User: The target is the STAS/SEC14 domain-containing protein from Geobacter sp. FeAm09.

Target sequence: MTILPHVHDTRSLTVFTAKGELTFDGQMAALRDFYNGTPTADVIWDLRMTSGNRISVVELRKIVVFIKQYADRRPPGRTALVSADNLDFGWGRVVEMYAEIENLPWHIRTFSSMSEATRWING

Starting nanobody, numbered sequentially along the chain: QVQLQESGGGLVQAGGSLRLSCTASGRTFELGVMGWFRQAPGKEREFVATVLLEVGDTDYADSVKGRFTISRDNAKNTVYLQMNSLKPEDTAVYYCAASNSFNLNSEEYVDYWGQGTQVTVSS

This is the structural model for those sequences.
Amino acid sequence: MTILPHVHDTRSLTVFTAKGELTFDGQMAALRDFYNGTPTADVIWDLRMTSGNRISVVELRKIVVFIKQYADRRPPGRTALVSADNLDFGWGRVVEMYAEIENLPWHIRTFSSMSEATRWING
Amino acid sequence: QVQLQESGGGLVQAGGSLRLSCTASGRTFELGVMGWFRQAPGKEREFVATVLLEVGDTDYADSVKGRFTISRDNAKNTVYLQMNSLKPEDTAVYYCAASNSFNLNSEEYVDYWGQGTQVTVSS
């Protein structure tokens, strides 16, 4: 699994491009690097090149707990999840649901295209 | 530790309908996804349908799209497979499957199997 960040300095935006199978360890490594650095206000997770998702329900909850601990380090902003697959799109909606339950301060939404996600981030 | 119990299999004429049920027991709060696989005589076991338990998103094998519908009743820890317009080639042992993750599109993701229920479609 590969997750590569690309920071857009002029927009306070990070784009994570994920390839291969999504795993807990890979997801946590990307999040630790993001929050231990200088987090941007806006984030796009481009999941269109992922081949599967190995993250369990229990592991997702651990990810959300980790993000909540670091909520104050990230400026207010938006997180977009981009996937074209029906099941991966449903995964994004599960993430939205857990973020709302934990009352995270960022808005999280799922999209089927990068252009819609970028438009939402900029709007 | 999850146990799956199928029901609803049987003999039906081509063009007919049948509804399968699968009830999960045990640590069902850890399940992300449930679904169905089938194995016809002399063939490999193949994916049929899946549903994300938290959000209800579904996916289907191409061979059953438009004829089969998967649904869930989370209060009963039960998923259903409504099979319409049945064909002799749908004859198989149908297995309920579940995962602690959010993918069930191949056997490698399956954490729990049911015992199987026979569906026979006569011409």

Expert: Nothing here is measured in a lab; every structure and effect comes from computation.

User: What do Asn100Trp and Glu108Asp do in the nanobody's CDR3? Asn100 hydrogen-bonds to target Val57, backbone to backbone, and Glu108 forms a salt bridge with target Arg54.

Expert: The variant comes out far behind in the prediction. Trp100 keeps the backbone bond and meets target Ser56, but Asp108 loses the salt bridge, perhaps being too short. Binder Tyr109 also loses its hydrogen bond to target Glu21.

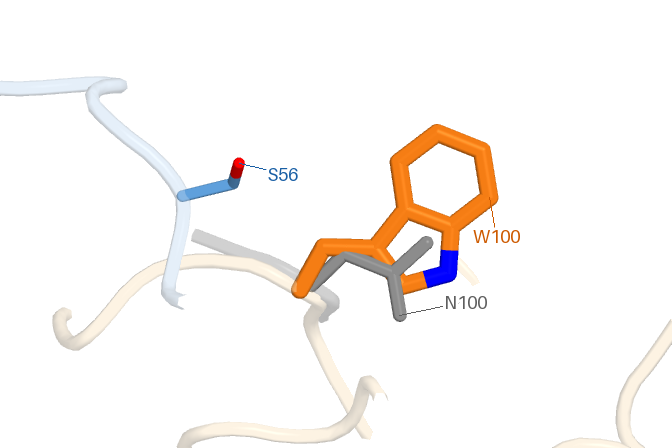
Asn100Trp beside target Ser56, with the old side chain gray, the new one orange and target residues blue. In every panel, a dashed line is a polar contact in that particular model; some don't hold up in repeat predictions, and the text doesn't count them.

User: And Ser101Lys with Phe102Leu? Ser101 grazes the target's Asn53–Ser56 loop, while Phe102 rests against target Val57, Leu60, Trp91 and Val94.

Expert: They are predicted to impair binding. Leu102 no longer reaches Leu60, and Lys101 lies against target Arg54. A less filled hydrophobic patch or neighboring positive charges could be responsible.

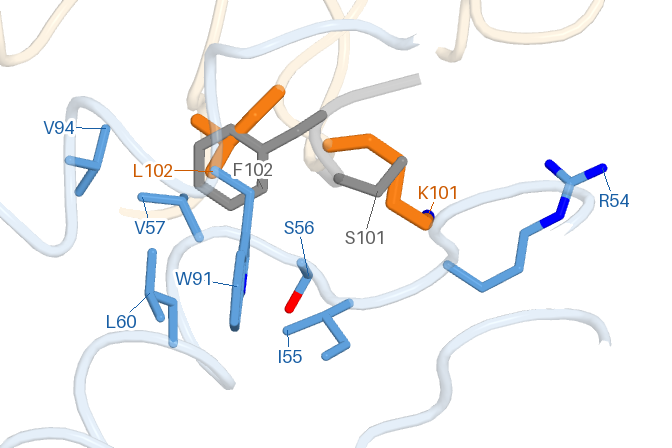
Ser101Lys and Phe102Leu with target Arg54, Val57, Leu60, Trp91 and Val94.

User: What about Phe29Ser in CDR1 with Asp57Tyr in CDR2? Phe29 skims target Val57; Asp57 touches target Gly90 and pairs with Arg93.

Expert: This variant is predicted to improve binding and becomes the parent. Tyr57 covers target Phe89, Gly90 and Arg93, hydrogen-bonding to the arginine, and binder Thr58 gains a backbone bond to target Asn86. Ser29 stays peripheral. The ring's wider coverage of the helix may help, though neither mutation is tested alone.

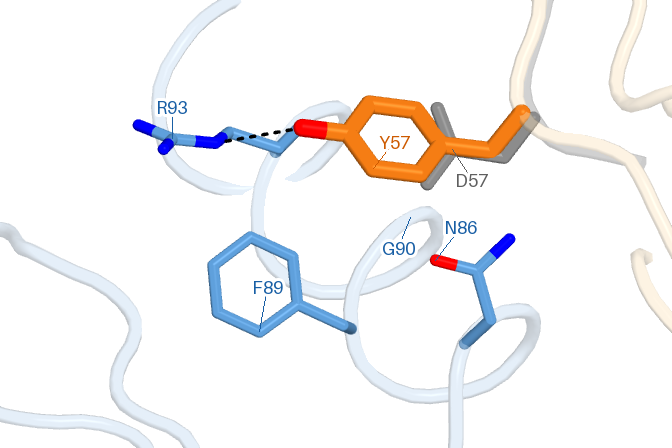
Asp57Tyr with target Asn86, Phe89, Gly90 and Arg93.

User: How does Asn100Thr fare, given that backbone bond to target Val57?

Expert: It is predicted to be tolerated, with no clear gain, so the parent stays. The bond persists, as suits a contact that uses no side chain.

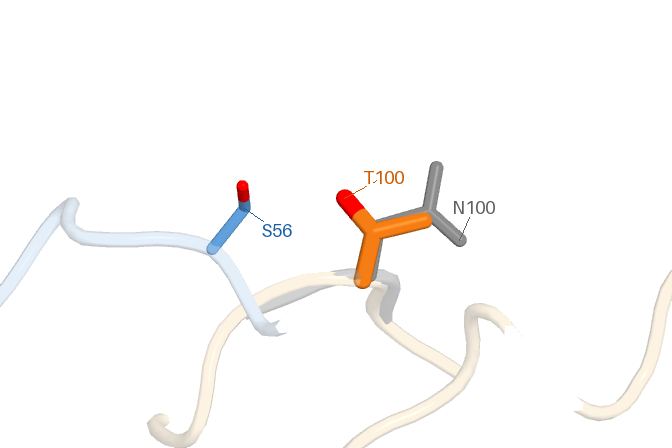
Asn100Thr beside target Ser56.

User: And Ser101Leu, where serine only brushes the target loop?

Expert: Leucine comes out ahead in the prediction and is carried forward. It settles against target Arg54 and Ser56, probably burying the hydrocarbon part of the arginine without adding charge.

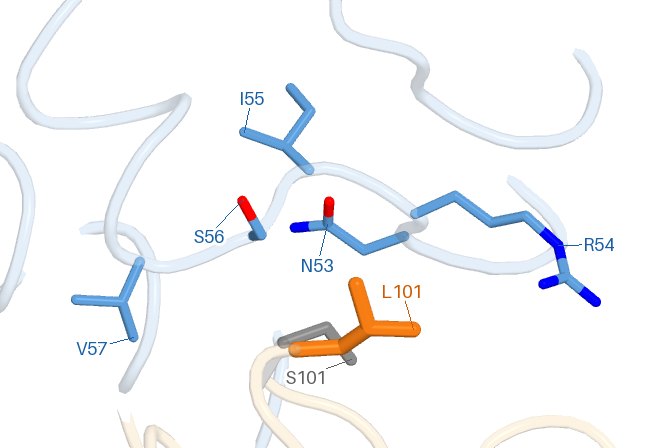
Ser101Leu along target Asn53 to Val57.

User: What of Tyr57Arg with Leu101Gly? Tyr57 lies over target Asn86, Phe89, Gly90 and Arg93, and Leu101 over Arg54 and Ser56.

Expert: The pair is predicted to be damaging. Arg57 hydrogen-bonds to Asn86 but leaves the like-charged Arg93, and Gly101 gives up the leucine's packing. New contacts from binder Phe102 and Asn103 apparently do not compensate.

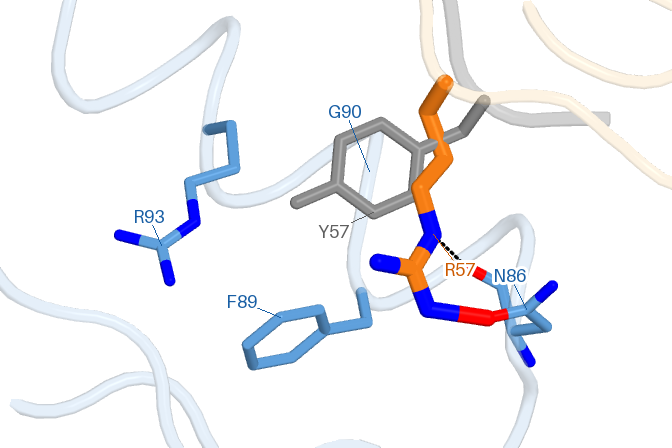
Tyr57Arg with target Asn86, Phe89, Gly90 and Arg93.

User: How about Val33Ala with Leu52Ile? Val33, in CDR1, has no lasting target contact; Leu52, in CDR2, touches target Leu87 and Gly90.

Expert: They are predicted to be advantageous, and both join the parent. Ile52 keeps the same partners, Ala33 stays off the target, and binder Asn105 now reaches Leu87. The loops may settle differently, but the credit cannot be divided.

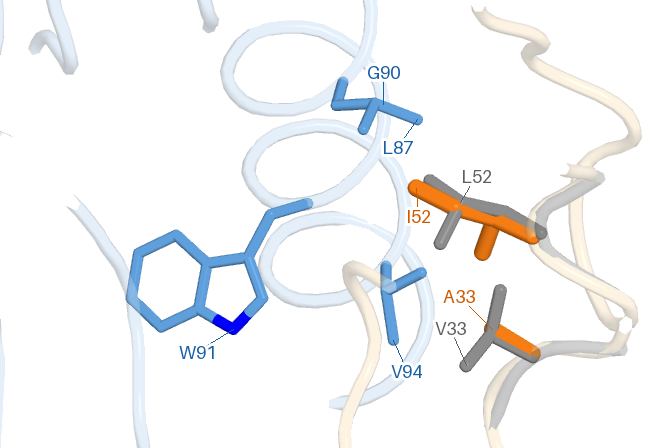
Leu52Ile and Val33Ala with target Leu87, Gly90, Trp91 and Val94.

User: Suppose Ile52Leu comes with Leu104Phe? Ile52 sits on target Leu87 and Gly90, while Leu104 makes no steady contact.

Expert: That variant falls far behind in the prediction. Leu52 touches the same residues and Phe104 none consistently, so the contacts do not explain the drop.

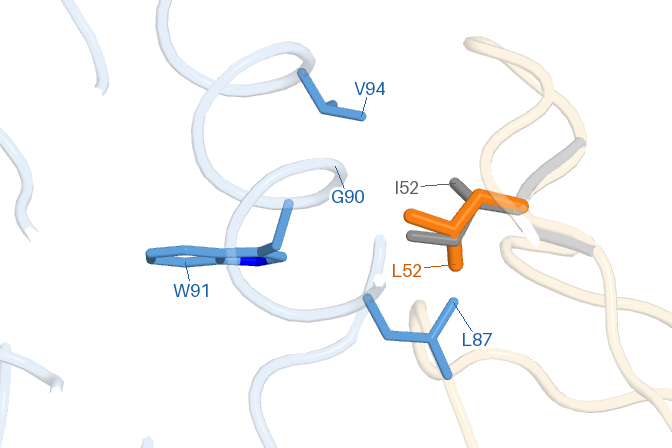
Ile52Leu with target Leu87, Gly90, Trp91 and Val94.

User: And Thr50Leu in CDR2, where threonine touches target Leu87?

Expert: It is predicted to impair binding. Leu50 still meets Leu87, as binder Asn103 now does, but binder Asp59 loses that contact and Val55 leaves target Gly90. The extra bulk may displace its neighbors.

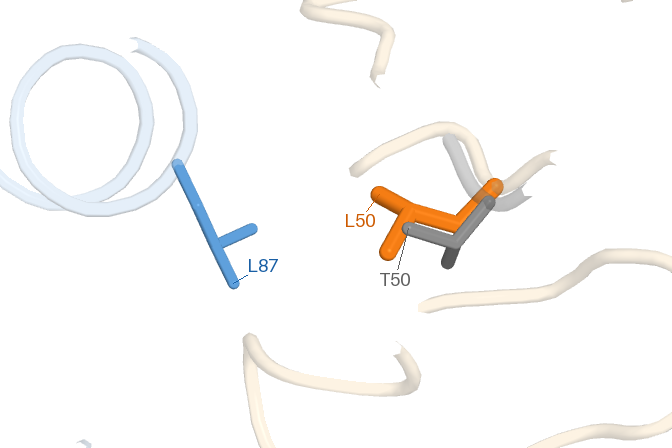
Thr50Leu beside target Leu87.

User: What does Leu31Phe do? This CDR1 leucine hardly reaches target Val57.

Expert: The prediction is essentially unchanged, and Leu31 stays. Phenylalanine is just as remote, so its ring probably has little to bury.

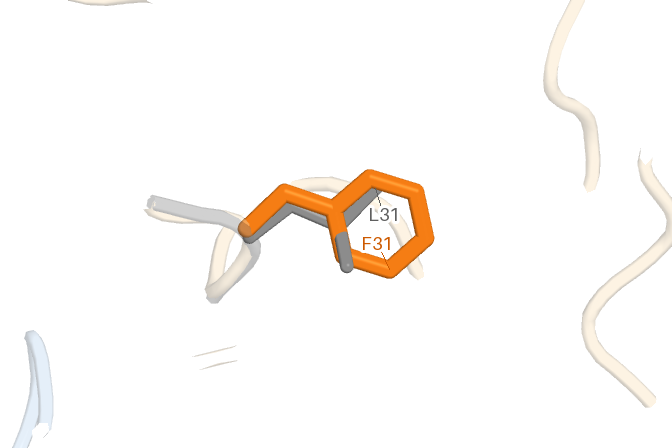
Leu31Phe, with no target residue close enough to draw.

User: And Gly32Asp next door, where glycine also just grazes target Val57?

Expert: It is predicted to be severely damaging. The nanobody cannot be placed reliably, so no contacts can be read. There may be no room for a side chain, or the loop may need glycine's backbone freedom.

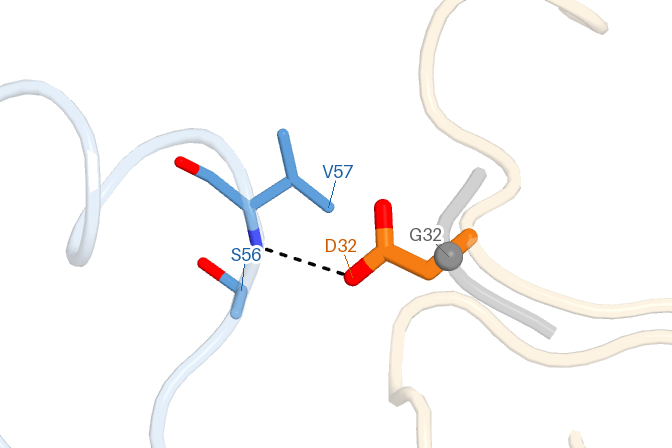
Gly32Asp near target Ser56 and Val57.

User: What about Phe102Asn with Asn105Gly? Phe102 occupies the target's hydrophobic patch, and Asn105 touches target Leu87.

Expert: They are predicted to impair binding greatly. Asn102 hydrogen-bonds to target Tyr98 but keeps only Trp91 from the patch. Gly105 loses Leu87, as do binder Thr50 and Ile52. One polar bond seems a poor trade for that packing.

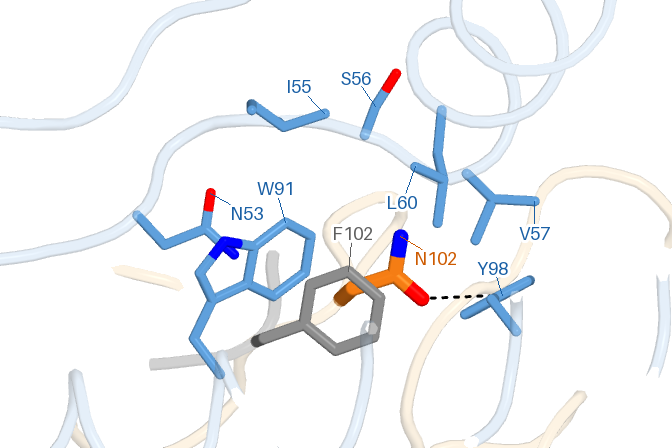
Phe102Asn with target Val57, Leu60, Trp91 and Tyr98.

User: And Glu54Met with Phe102Tyr? Glu54, in CDR2, touches target Met97 and hydrogen-bonds to Tyr98; Phe102 sits in the same patch.

Expert: The variant comes out level in the prediction and is not kept. Tyr102 preserves the ring's contacts, while Met54 swaps the hydrogen bond for contact with target Val94. Both look acceptable, although opposing effects could cancel.

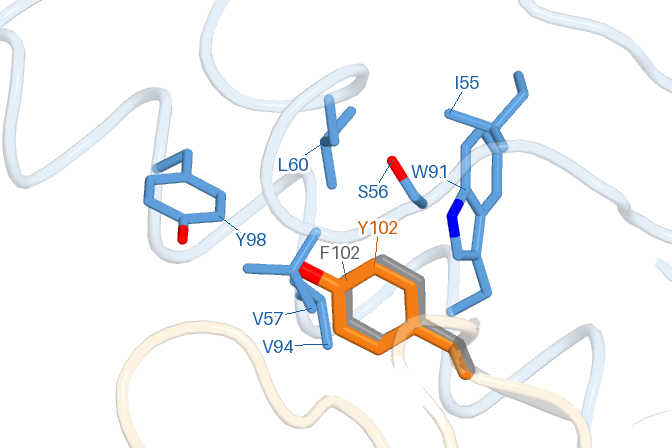
Phe102Tyr with target Val57, Leu60, Trp91, Val94 and Tyr98.

User: How does Tyr57Phe fare? The tyrosine covers target Phe89, Gly90 and Arg93 and hydrogen-bonds to Arg93.

Expert: Phenylalanine is predicted to be tolerated, though the parent keeps tyrosine. The bond goes and the packing remains, suggesting that the ring matters more than the hydroxyl.

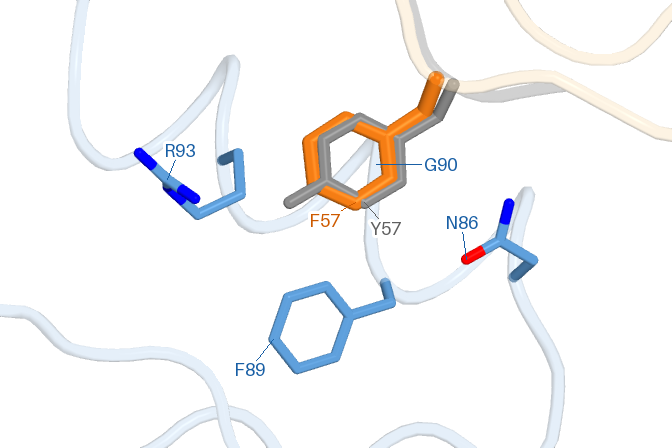
Tyr57Phe with target Asn86, Phe89, Gly90 and Arg93.

User: What of Gly32Pro with Ile52Ala? Gly32 lies near target Val57, and Ile52 against target Leu87 and Gly90.

Expert: The prediction puts this variant far behind, with no dependable binding arrangement. Proline may distort CDR1, and alanine removes hydrophobic bulk; either could be responsible.

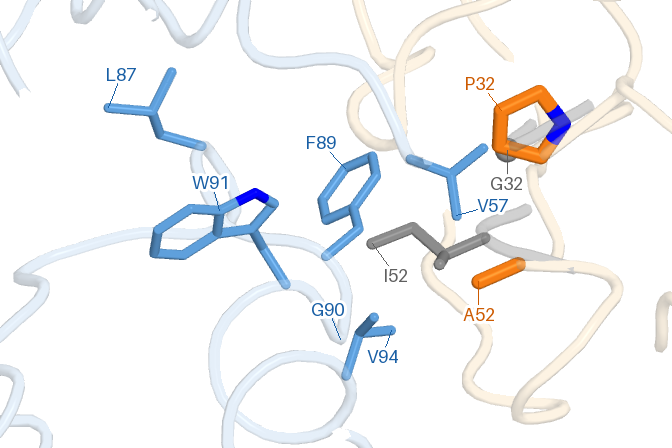
Gly32Pro and Ile52Ala with target Val57, Leu87, Gly90 and Trp91.

User: And Asn103Pro with Asp111His in CDR3? Asn103 skims target Gly52, Asn53 and Leu87; Asp111 has no consistent contact.

Expert: Predicted binding is heavily impaired. Pro103 only brushes Leu87, His111 stays off the target, and binder Tyr57 loses its hydrogen bond to target Arg93. Since Tyr57Phe tolerates that loss, an altered CDR3 shape seems a likelier cause.

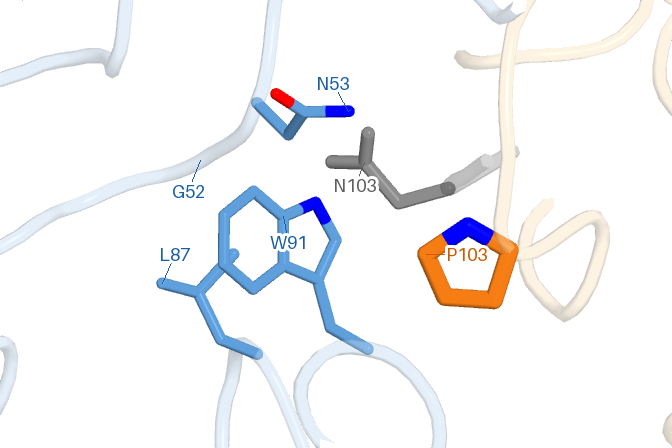
Asn103Pro with target Gly52, Asn53, Leu87 and Trp91.

User: What about Thr58Asp with Phe102Arg? Thr58 has its backbone bond to target Asn86, and Phe102 touches target Val57, Leu60, Trp91 and Val94.

Expert: This pair comes out behind in the prediction. Asp58 keeps the bond, while Arg102 hydrogen-bonds to target Tyr98 but loses Leu60. A charge probably suits this hydrophobic patch poorly, though Asp58 may contribute too.

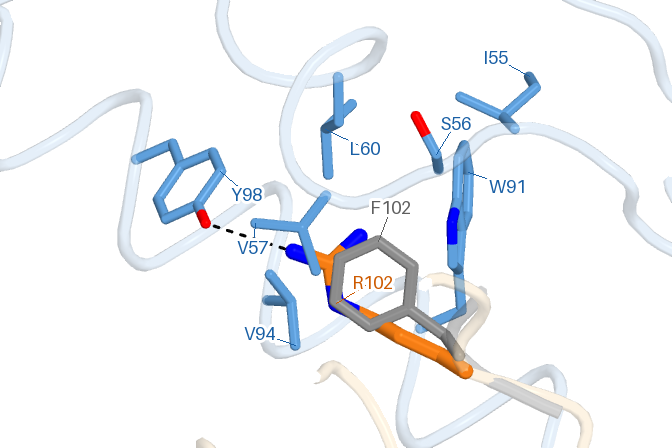
Phe102Arg with target Val57, Leu60, Trp91, Val94 and Tyr98.

User: Which design is best overall?

Expert: The parent carrying Phe29Ser, Val33Ala, Leu52Ile, Asp57Tyr and Ser101Leu comes out far ahead of the start in the prediction, with a confidently modelled interface.

Its sequence: QVQLQESGGGLVQAGGSLRLSCTASGRTSELGAMGWFRQAPGKEREFVATVILEVGYTDYADSVKGRFTISRDNAKNTVYLQMNSLKPEDTAVYYCAASNLFNLNSEEYVDYWGQGTQVTVSS

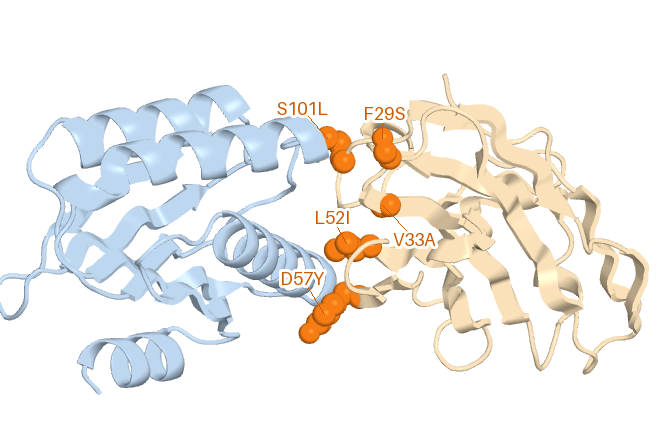
The final complex, with the target pale blue, the binder pale orange and side chains that differ from the start as orange spheres.

User: What does this target want from a binder?

Expert: The predictions favor an aromatic ring at binder position 102, against target Val57, Leu60, Trp91 and Val94, and another at 57, over target Phe89, Gly90 and Arg93. They favor leucine at 101 against target Arg54 and Ser56, and a compact fit around target Leu87 from binder Thr50, Ile52 and Asn105, with Ala33 accompanying Ile52. The best design also keeps binder Glu108 paired with target Arg54, Tyr109 bonded to target Glu21, and backbone bonds from binder positions 58 and 100.

They disfavor replacing binder Gly32, putting leucine at 50, and swapping the ring at 102 for a smaller or charged side chain. Proline at 103 and positive charges at 57 or 101 also look worth avoiding, although those lessons, like the one at 102, rest on paired mutations.